Designing a minibinder against an Spx/MgsR family regulator

A lone cysteine, set in a loop between two asparagines, marked this site on an Spx/MgsR family transcriptional regulator. Nearby lay an arginine and a lysine-rich stretch. All structures and outcomes here were computed, and none was tested experimentally.

Target sequence: MLKVYGIKNCNSMKKAFDLLNELGLQYEFHDYKKQGIDAESVKKWLDEKGADLILNKKGTTWKKLSEQEQQHALASEENLIETLVNHTSMIKRPVITDGTVKVVGFDEAQIRALK

Starting minibinder: GLTEELKEKIKEEFYKFLEEYRRKGGKIKVREFLAEVNEDIEEYGSREADIDIEVNDEGEEYEFEMIAEVNKSKEEIAQEVGKELLEFLLESLQ

Computed backbone of the complex, before any changes:
């Protein structure tokens, strides 16, 4: 079962849903805004893909943090997990899993490869 | 800097498109417009601007992400982004 993590009102998410539906792939959507995310999932994703791929440093939420807050978040995996659980908009979207992480961010080729 | 100039041009173009759609009875009320522009020049064959925009409409948050090639003028980029952003918002309200 594919699980798609992210937020509903995002153009990258819309593109991902449209493509998954076009391909006839079934999935369960996990909405960060409604459900949050557990630390175990974030740790697993960080261990599998690394912070550079999982952490969205380009968005407004990360940019609103002070330099000290950003340094604290990056000081350890434990700190980064806590930061991402408390600010799910800093987690890149979508994250698509099927047991393990398959796609991070919208990527048409990687999503098509799920079929 | 140049990224701040692009942010302002994007905002200007988006509001121009928005005003046109409001004249047709559009119901998008932009309470907050936040934009970040990040220029990625790590690989010079791939000169791109990463554009991330957050818009609030009556308590609903919308997040918009786009990559624009910087071989276009700032005016062209801003027009493209503004139009794409409005189109996304209109589709989301269907």
């Amino acid at each position: 079962m594919l699980k798609v993590y992210g937020i509903k009102n995002c153009n990258s998410m819309k593109k991902a849903f449209d493509l998954l539906n076009e391909l006839g792939l079934q999935y369960e959507f996990h909405d960060y805004k409604k459900q949050g995310i557990d630390a175990e999932s974030v740790k697993k994703w960080l261990d599998e893909k690394g912070a550079d791929l999982i952490l969205n440093k380009k968005g407004t939420t990360w940019k609103k943090l002070s330099e000290q807050e950003q340094q604290h978040a990056l000081a350890s995996e434990e700190n980064l997990i806590e930061t991402l659980v408390n600010h799910t908009s800093m987690i890149k979207r979508p994250v698509i899993t099927d047991g393990t992480v398959k796609v991070v961010g919208f990527d048409e080729a990687q999503i098509r490869a799920l079929k | 800097g140049l990224t701040e100039e692009l942010k302002e041009k994007i905002k200007e173009e988006f509001y121009k498109f928005l005003e046109e759609y409001r004249r047709k009875g559009g119901k998008i009320k932009v309470r907050e417009f936040l934009a970040e522009v990040n220029e990625d020049i790590e690989e010079y064959g791939s000169r791109e601007a990463d554009i991330d925009i957050e818009v609030n409409d009556e308590g609903e948050e919308y997040e918009f992400e786009m990559i624009a090639e910087v071989n276009k003028s700032k005016e062209e980029i801003a027009q493209e982004v503004g139009k794409e952003l409005l189109e996304f918002l209109l589709e989301s309200l269907q």

Each design edited the baseline, the best binder up to that point. Edited residues always belong to the binder.

Design 1. With Glu36 to Arg, Glu60 to Ile, Glu63 to Asp and Glu91 to Val applied, binding was predicted to weaken greatly. No reliable pose emerged. Glu63, on the binder's third strand, had formed a salt bridge with target Arg93, which a shorter acid might struggle to reach. The other edits stripped negative charge from beside a basic surface. The starting baseline stayed.

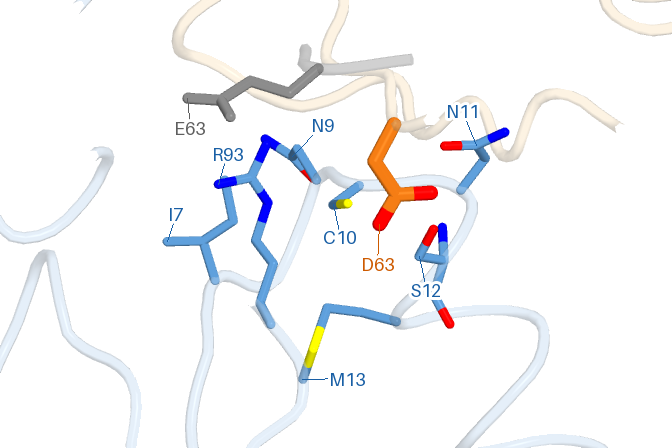
Glu63 to Asp, laid onto the earlier pose near target Asn9, Asn11 and Arg93, with the old side chain gray, the new orange and target residues blue. Only one of the repeated predictions is pictured each time, with dashes for its possible hydrogen bonds; the text goes by what most predictions agree on, which may be fewer bonds.

Design 2. Glu36 to Tyr, Asp50 to Ser and Tyr62 to Gln were tried, and modelled binding dropped. The placement became uncertain, and the edits were discarded. Glu36 had rested against target Thr60 and Lys63, Asp50 had paired with target Lys58, and Tyr62 had covered target Asn9.

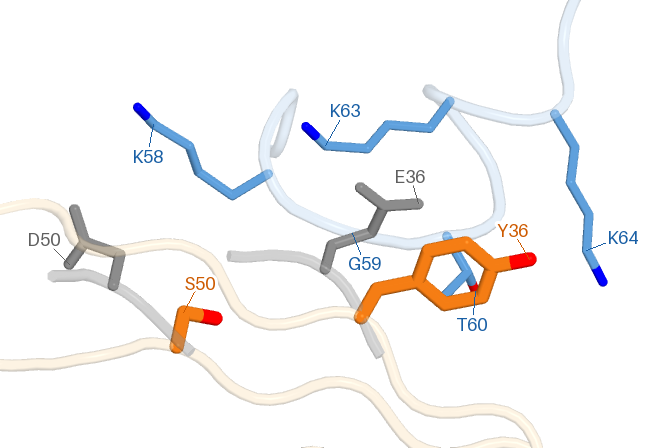
Glu36 to Tyr and Asp50 to Ser, with target Lys58, Thr60 and Lys63.

Design 3. The binder with Asp40 to Ala, Tyr62 to Arg, Glu63 to Asp and Phe88 to Trp was expected to bind far less avidly than the baseline. It found no dependable pose and was dropped. Phe88, on the second helix, had lain against target Cys10 and Asn11, where a larger ring might not fit, though Glu63 was also shortened again.

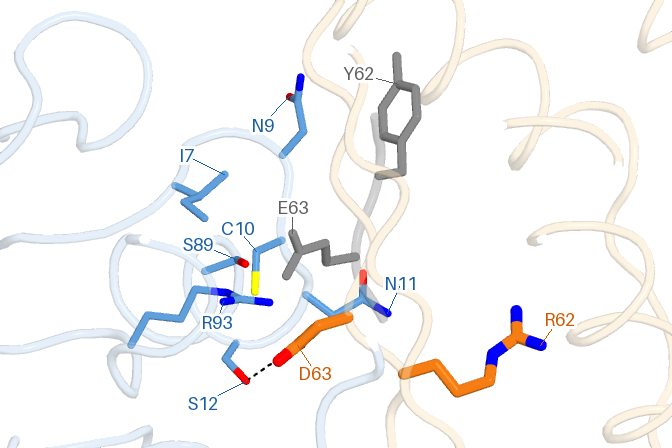
Glu63 to Asp and Tyr62 to Arg, with target Asn9, Asn11 and Arg93.

Design 4. The variant with Ala35 to Asn, Phe64 to His, Glu65 to Asn and Phe88 to His showed a large predicted affinity loss and was set aside. Its pose was unresolved. Both phenylalanines had touched target Asn11, and Glu65 had paired with target Arg93, so nonpolar packing and charge were probably sacrificed together.

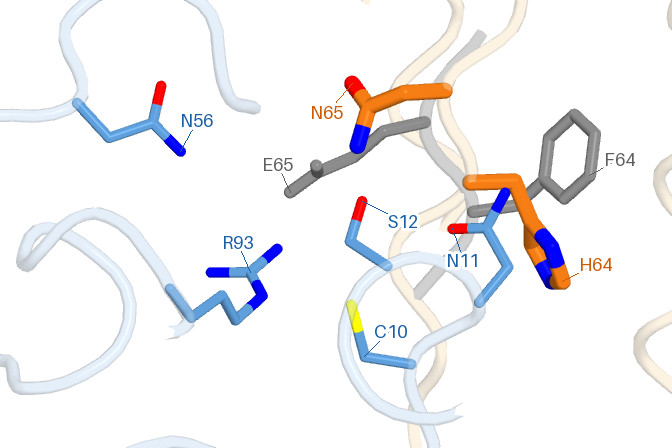
Glu65 to Asn and Phe64 to His, laid onto the earlier pose near target Asn11, Ser12 and Arg93.

Design 5. As I read the prediction, Glu36 to Gln, Asn38 to Asp, Glu60 to Asn and Glu65 to Asn were a loss for binding. The complex was uncertain, and the baseline stood. Asn38 had hydrogen-bonded to target Lys63 and the backbone of target Lys58. Aspartate lacks its side-chain hydrogen-bond donor, although the neutralized glutamates could equally have mattered.

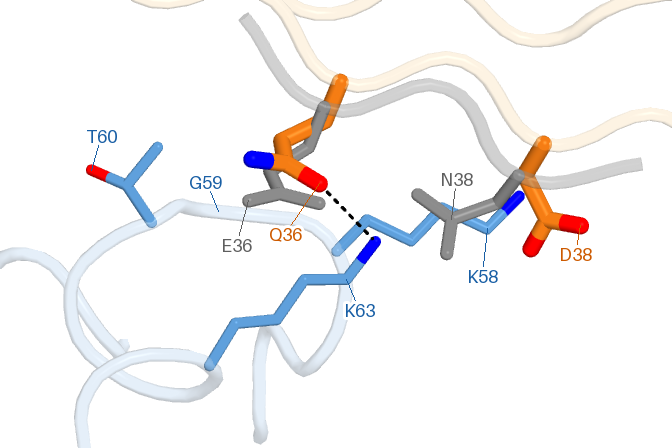
Glu36 to Gln and Asn38 to Asp, with target Lys58, Thr60 and Lys63.

Design 6. With Leu34 to Ile, Asp52 to Gln, Tyr62 to Phe and Glu65 to Asp installed, the binder was predicted to be superior and became the baseline. Ile34 settled against target Thr60, which leucine had only grazed. Gln52 traded contact with target Gly59 for a hydrogen bond to that threonine. Phe62 still covered target Asn9, while Asp65 kept the hydrogen bonds to target Asn11 and Ser12 but lost the Arg93 salt bridge. A closer fit around the threonine may have helped.

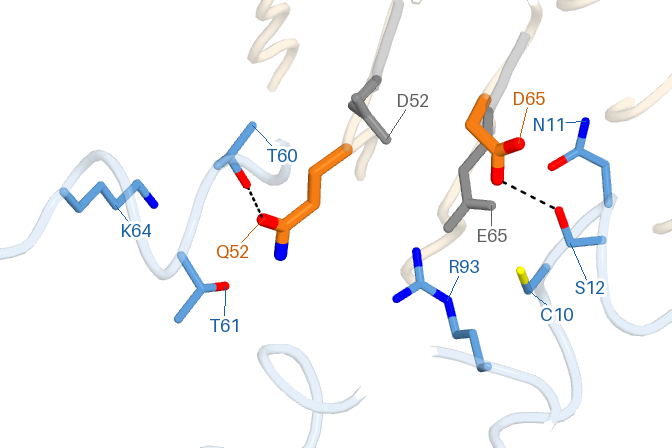
Glu65 to Asp and Asp52 to Gln, with target Asn11, Ser12, Thr60 and Arg93.

Design 7. When Ile41 to Glu, Asp50 to Pro and Asp57 to Val were applied, binding was expected to strengthen, and all were carried forward. Pro50 lay against target Lys58 as aspartate had, so this position apparently needed no charge. The other edited residues made no lasting target contact, while binder Glu36 gained contact with target Gly59. These small shifts left the gain largely unexplained.

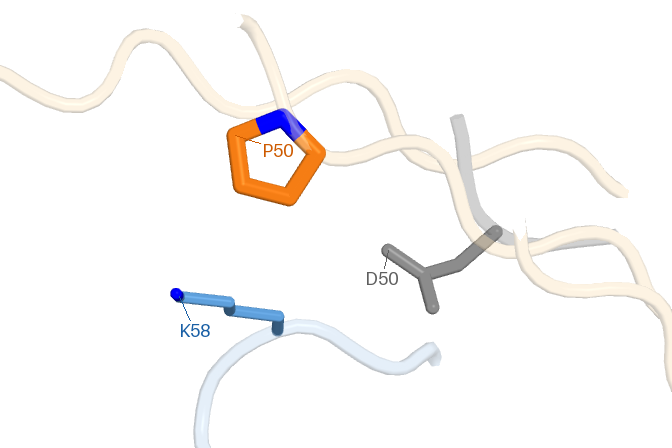
Asp50 to Pro beside target Lys58, with the old binder laid onto the new pose.

Design 8. Asn56 to Phe, Glu61 to Ser and Leu90 to Ile were tried; binding fell in the model, so the baseline remained. Ser61 kept the backbone hydrogen bond to target Asn9 but replaced a salt bridge to target Lys33 with a hydrogen bond. Binder Glu36 lost touch with target Gly59. The other edits lay off the interface, and no single cause stood out.

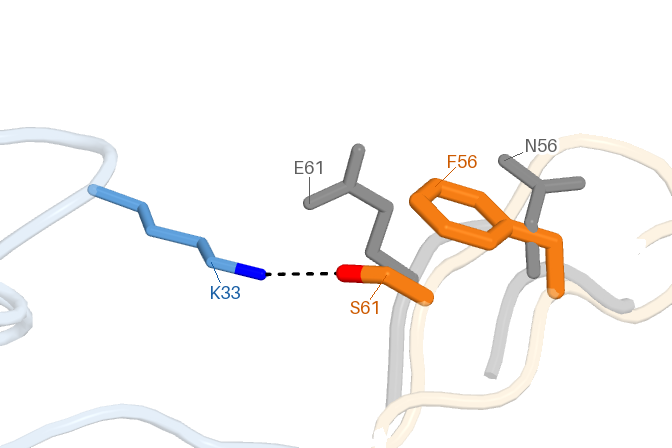
Glu61 to Ser and Asn56 to Phe, with target Lys33.

Design 9. The binder with Ile34 to Leu, Glu43 to Ser and Phe62 to Gln was predicted to bind far less avidly and was rejected. Leu34 slipped back to grazing target Thr60, and Ser43 gave up a salt bridge that Glu43 made with target Lys58 in this baseline. Gln62 still touched target Asn9, perhaps less effectively than a flat ring.

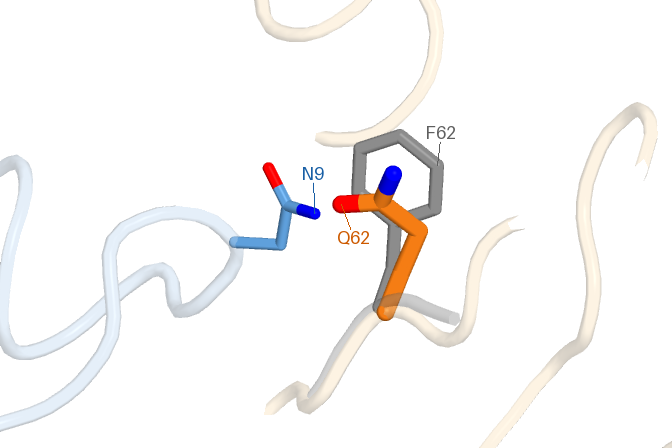
Phe62 to Gln beside target Asn9.

Design 10. The variant with Glu54 to Ser, Asn71 to Ser and Glu87 to Ser gave a predicted affinity gain and took over as baseline. Glu54 had packed against and hydrogen-bonded to target Thr60, which serine merely brushed. Binder Glu36 also lost a salt bridge to target Lys63, and the other serines sat off the interface. The contacts did not explain the improvement.

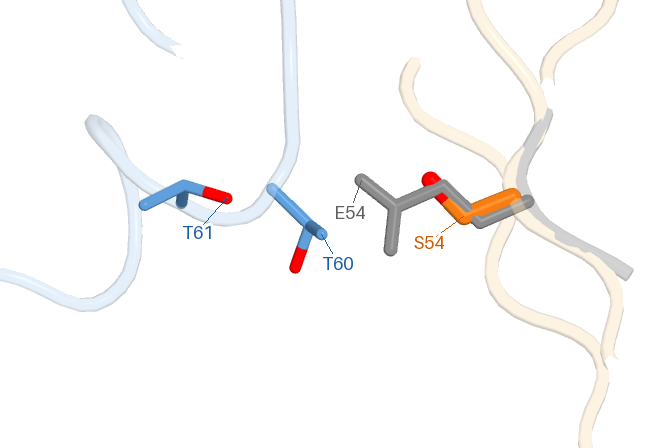
Glu54 to Ser, with target Thr60 and Thr61.

Design 11. To my eye, Glu43 to Lys, Glu61 to Ser and Lys74 to Pro were a non-event for predicted binding, and they were not kept. Glu43 no longer held the target in this baseline, nor did Lys74. Position 61 bonded to target Asn9 through its backbone, which serine could do as well.

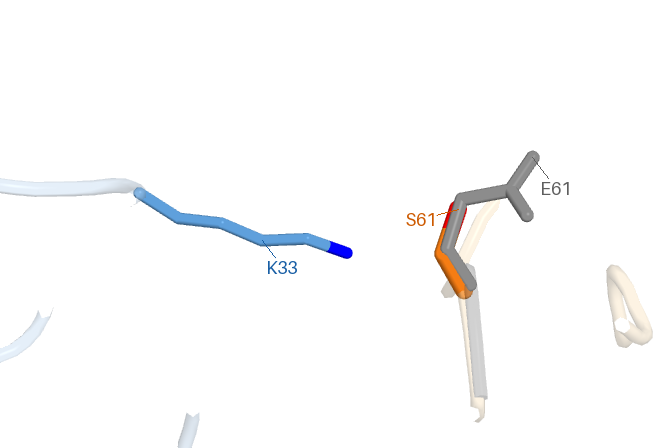
Glu61 to Ser, with target Lys33.

Design 12. With Thr3 to Leu, Glu61 to Ser and Val70 to Glu installed, the binder was computed to be inferior and went no further. Ser61 again preserved the backbone bond, and binder Glu36 even regained its salt bridge to target Lys63. Since Design 11 tolerated Ser61, the edits away from the interface were the likelier culprits, possibly through the fold.

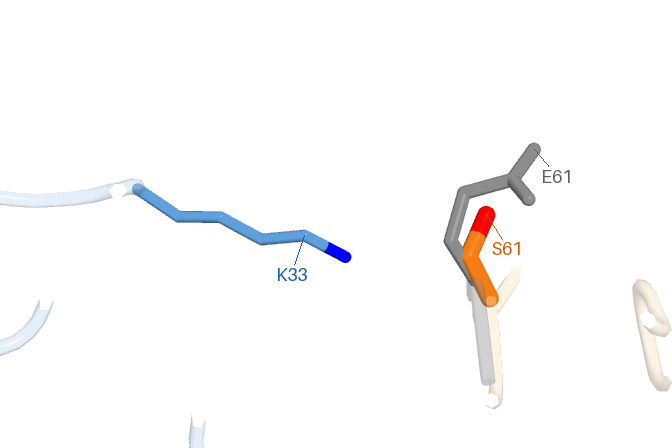
Glu61 to Ser, shown with target Lys33.

Design 13. When Glu32 to Tyr, Asn38 to Phe and Phe64 to Asn were applied, binding was predicted to weaken sharply. No trustworthy pose remained, and the baseline held. Phenylalanine could not reproduce the side-chain hydrogen bonding of Asn38 near target Lys58 and Lys63, and Asn64 removed the ring beside target Asn11.

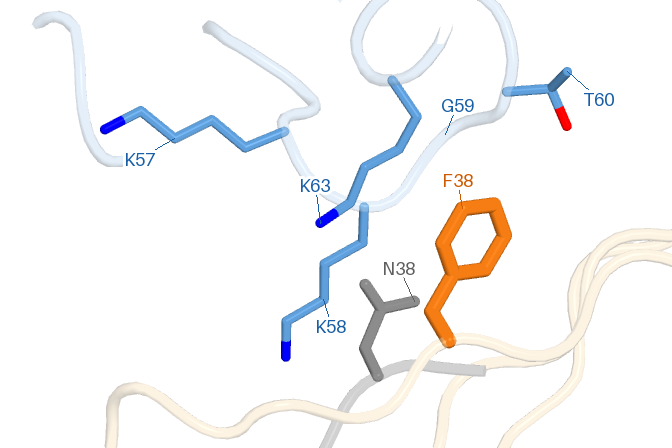
Asn38 to Phe, with target Lys58, Gly59 and Lys63.

Design 14. Ile34 to Glu, Asn38 to Tyr and Glu43 to Pro were tried; modelled binding plunged, and none was retained. Glu34 exchanged packing on target Thr60 for a salt bridge to target Lys64, while Tyr38 kept the asparagine's contacts. Binder Glu36 gained a salt bridge to target Lys63 but lost its hydrogen bond to the threonine. Extra charge pairs apparently could not make up for the other changes.

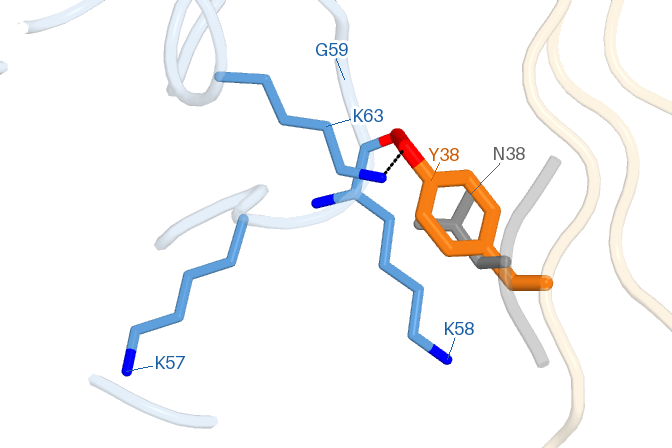
Asn38 to Tyr, with target Lys58, Gly59 and Lys63.

Design 15. The binder with Ser54 to Thr, Phe62 to Val and Glu63 to Val was expected to bind far less avidly and was abandoned. Val63 kept the backbone pairing with target Asn9 and Asn11 but lost all contact with target Arg93, suggesting that backbone bonds alone were insufficient. Val62 offered target Asn9 a smaller surface, and Thr54 only skimmed target Thr60.

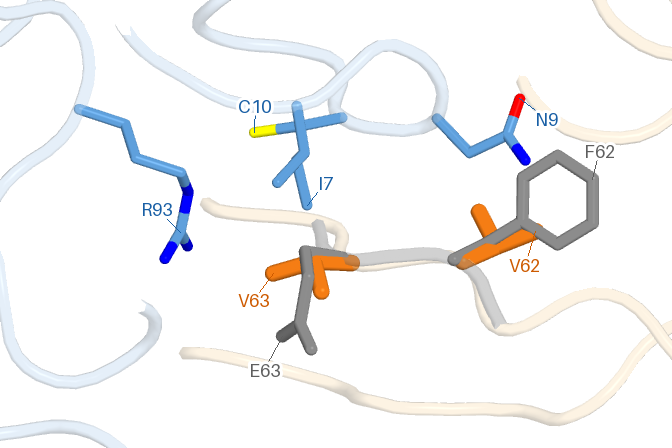
Glu63 to Val and Phe62 to Val, with target Ile7, Asn9, Cys10 and Arg93.

Design 16. The variant with Glu36 to Ala, Glu61 to Asp and Phe64 to Leu showed a large predicted affinity loss, leaving the baseline unchanged. Ala36 kept its packing but lost the hydrogen bond to target Thr60. Asp61 gained a salt bridge to target Lys33. Leu64 still touched target Asn11, but binder Glu63 lost contact with target Cys10, hinting at a disturbed fit.

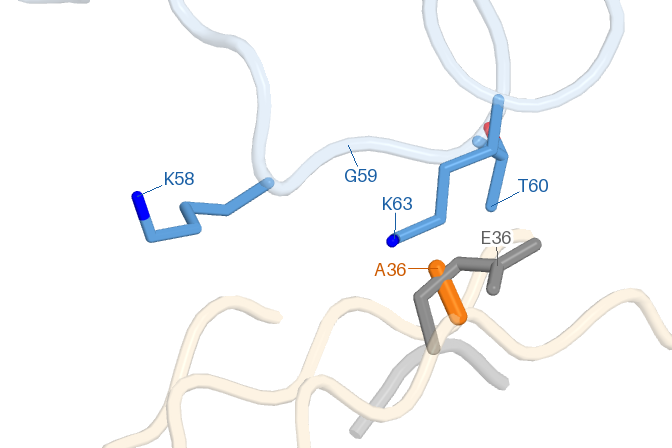
Glu36 to Ala, with target Gly59, Thr60 and Lys63.

Design 17. By my reading of the model, Val37 to Met, Glu60 to Leu, Glu63 to Gln and Phe88 to Gln were a heavy loss for binding. They yielded no credible pose and were discarded. Glutamine matched the length of Glu63 but lacked its charge for target Arg93. The side chains that had met target Asn9 (Glu60) and Cys10 (Phe88) changed too, so the blame could not be isolated.

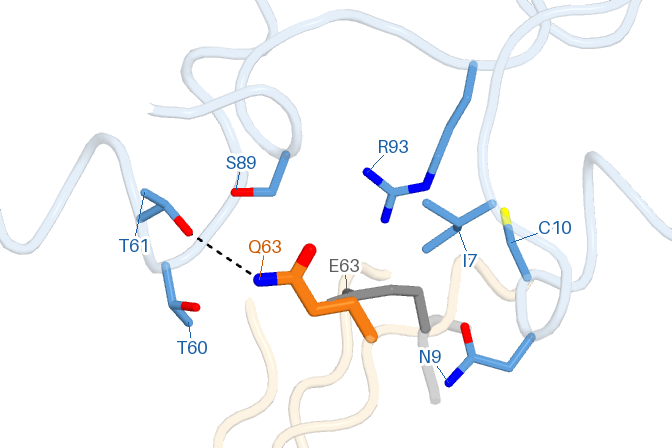
Glu63 to Gln, with target Ile7, Asn9, Cys10 and Arg93.

Design 10 was the best overall, combining its edits with those of Designs 6 and 7. It had a confidently modelled interface and was predicted to bind far better than the start.

Final minibinder: GLTEELKEKIKEEFYKFLEEYRRKGGKIKVREFIAEVNEDEEEYGSREAPIQISVNVEGEEFEFDMIAEVSKSKEEIAQEVGKELLSFLLESLQ

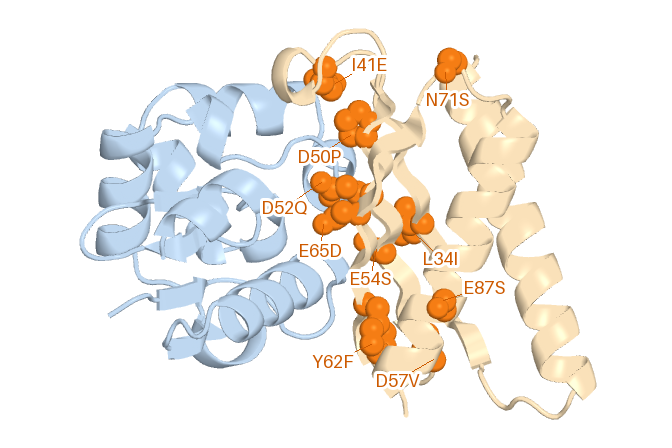
The final complex, with the target pale blue, the binder pale orange and side chains that differ from the start as orange spheres.

The predictions favored a binder strand pairing its backbone with target Asn9 and Asn11. On that strand, they favored Glu60 hydrogen-bonding to Asn9, aromatic rings at 62 and 64, and acids at 63 and 65, both of which reached target Arg93 in the final model. Binder Phe88 covered target Cys10 and Asn11.

Along target Lys58 to Lys63, they favored a branched nonpolar Ile34, hydrogen bonding from Glu36 and Asn38, and close packing from Pro50 and Gln52, with Gln52 also bonding to target Asn56. A small serine sufficed at binder position 54.

Every design that replaced binder Glu36, Asn38, Glu60, Glu63, Phe64 or Phe88 fared worse, although these edits always came with others. The predictions argued against changing those residues, losing the ring at 62, or trading close packing for another salt bridge to the target's lysines.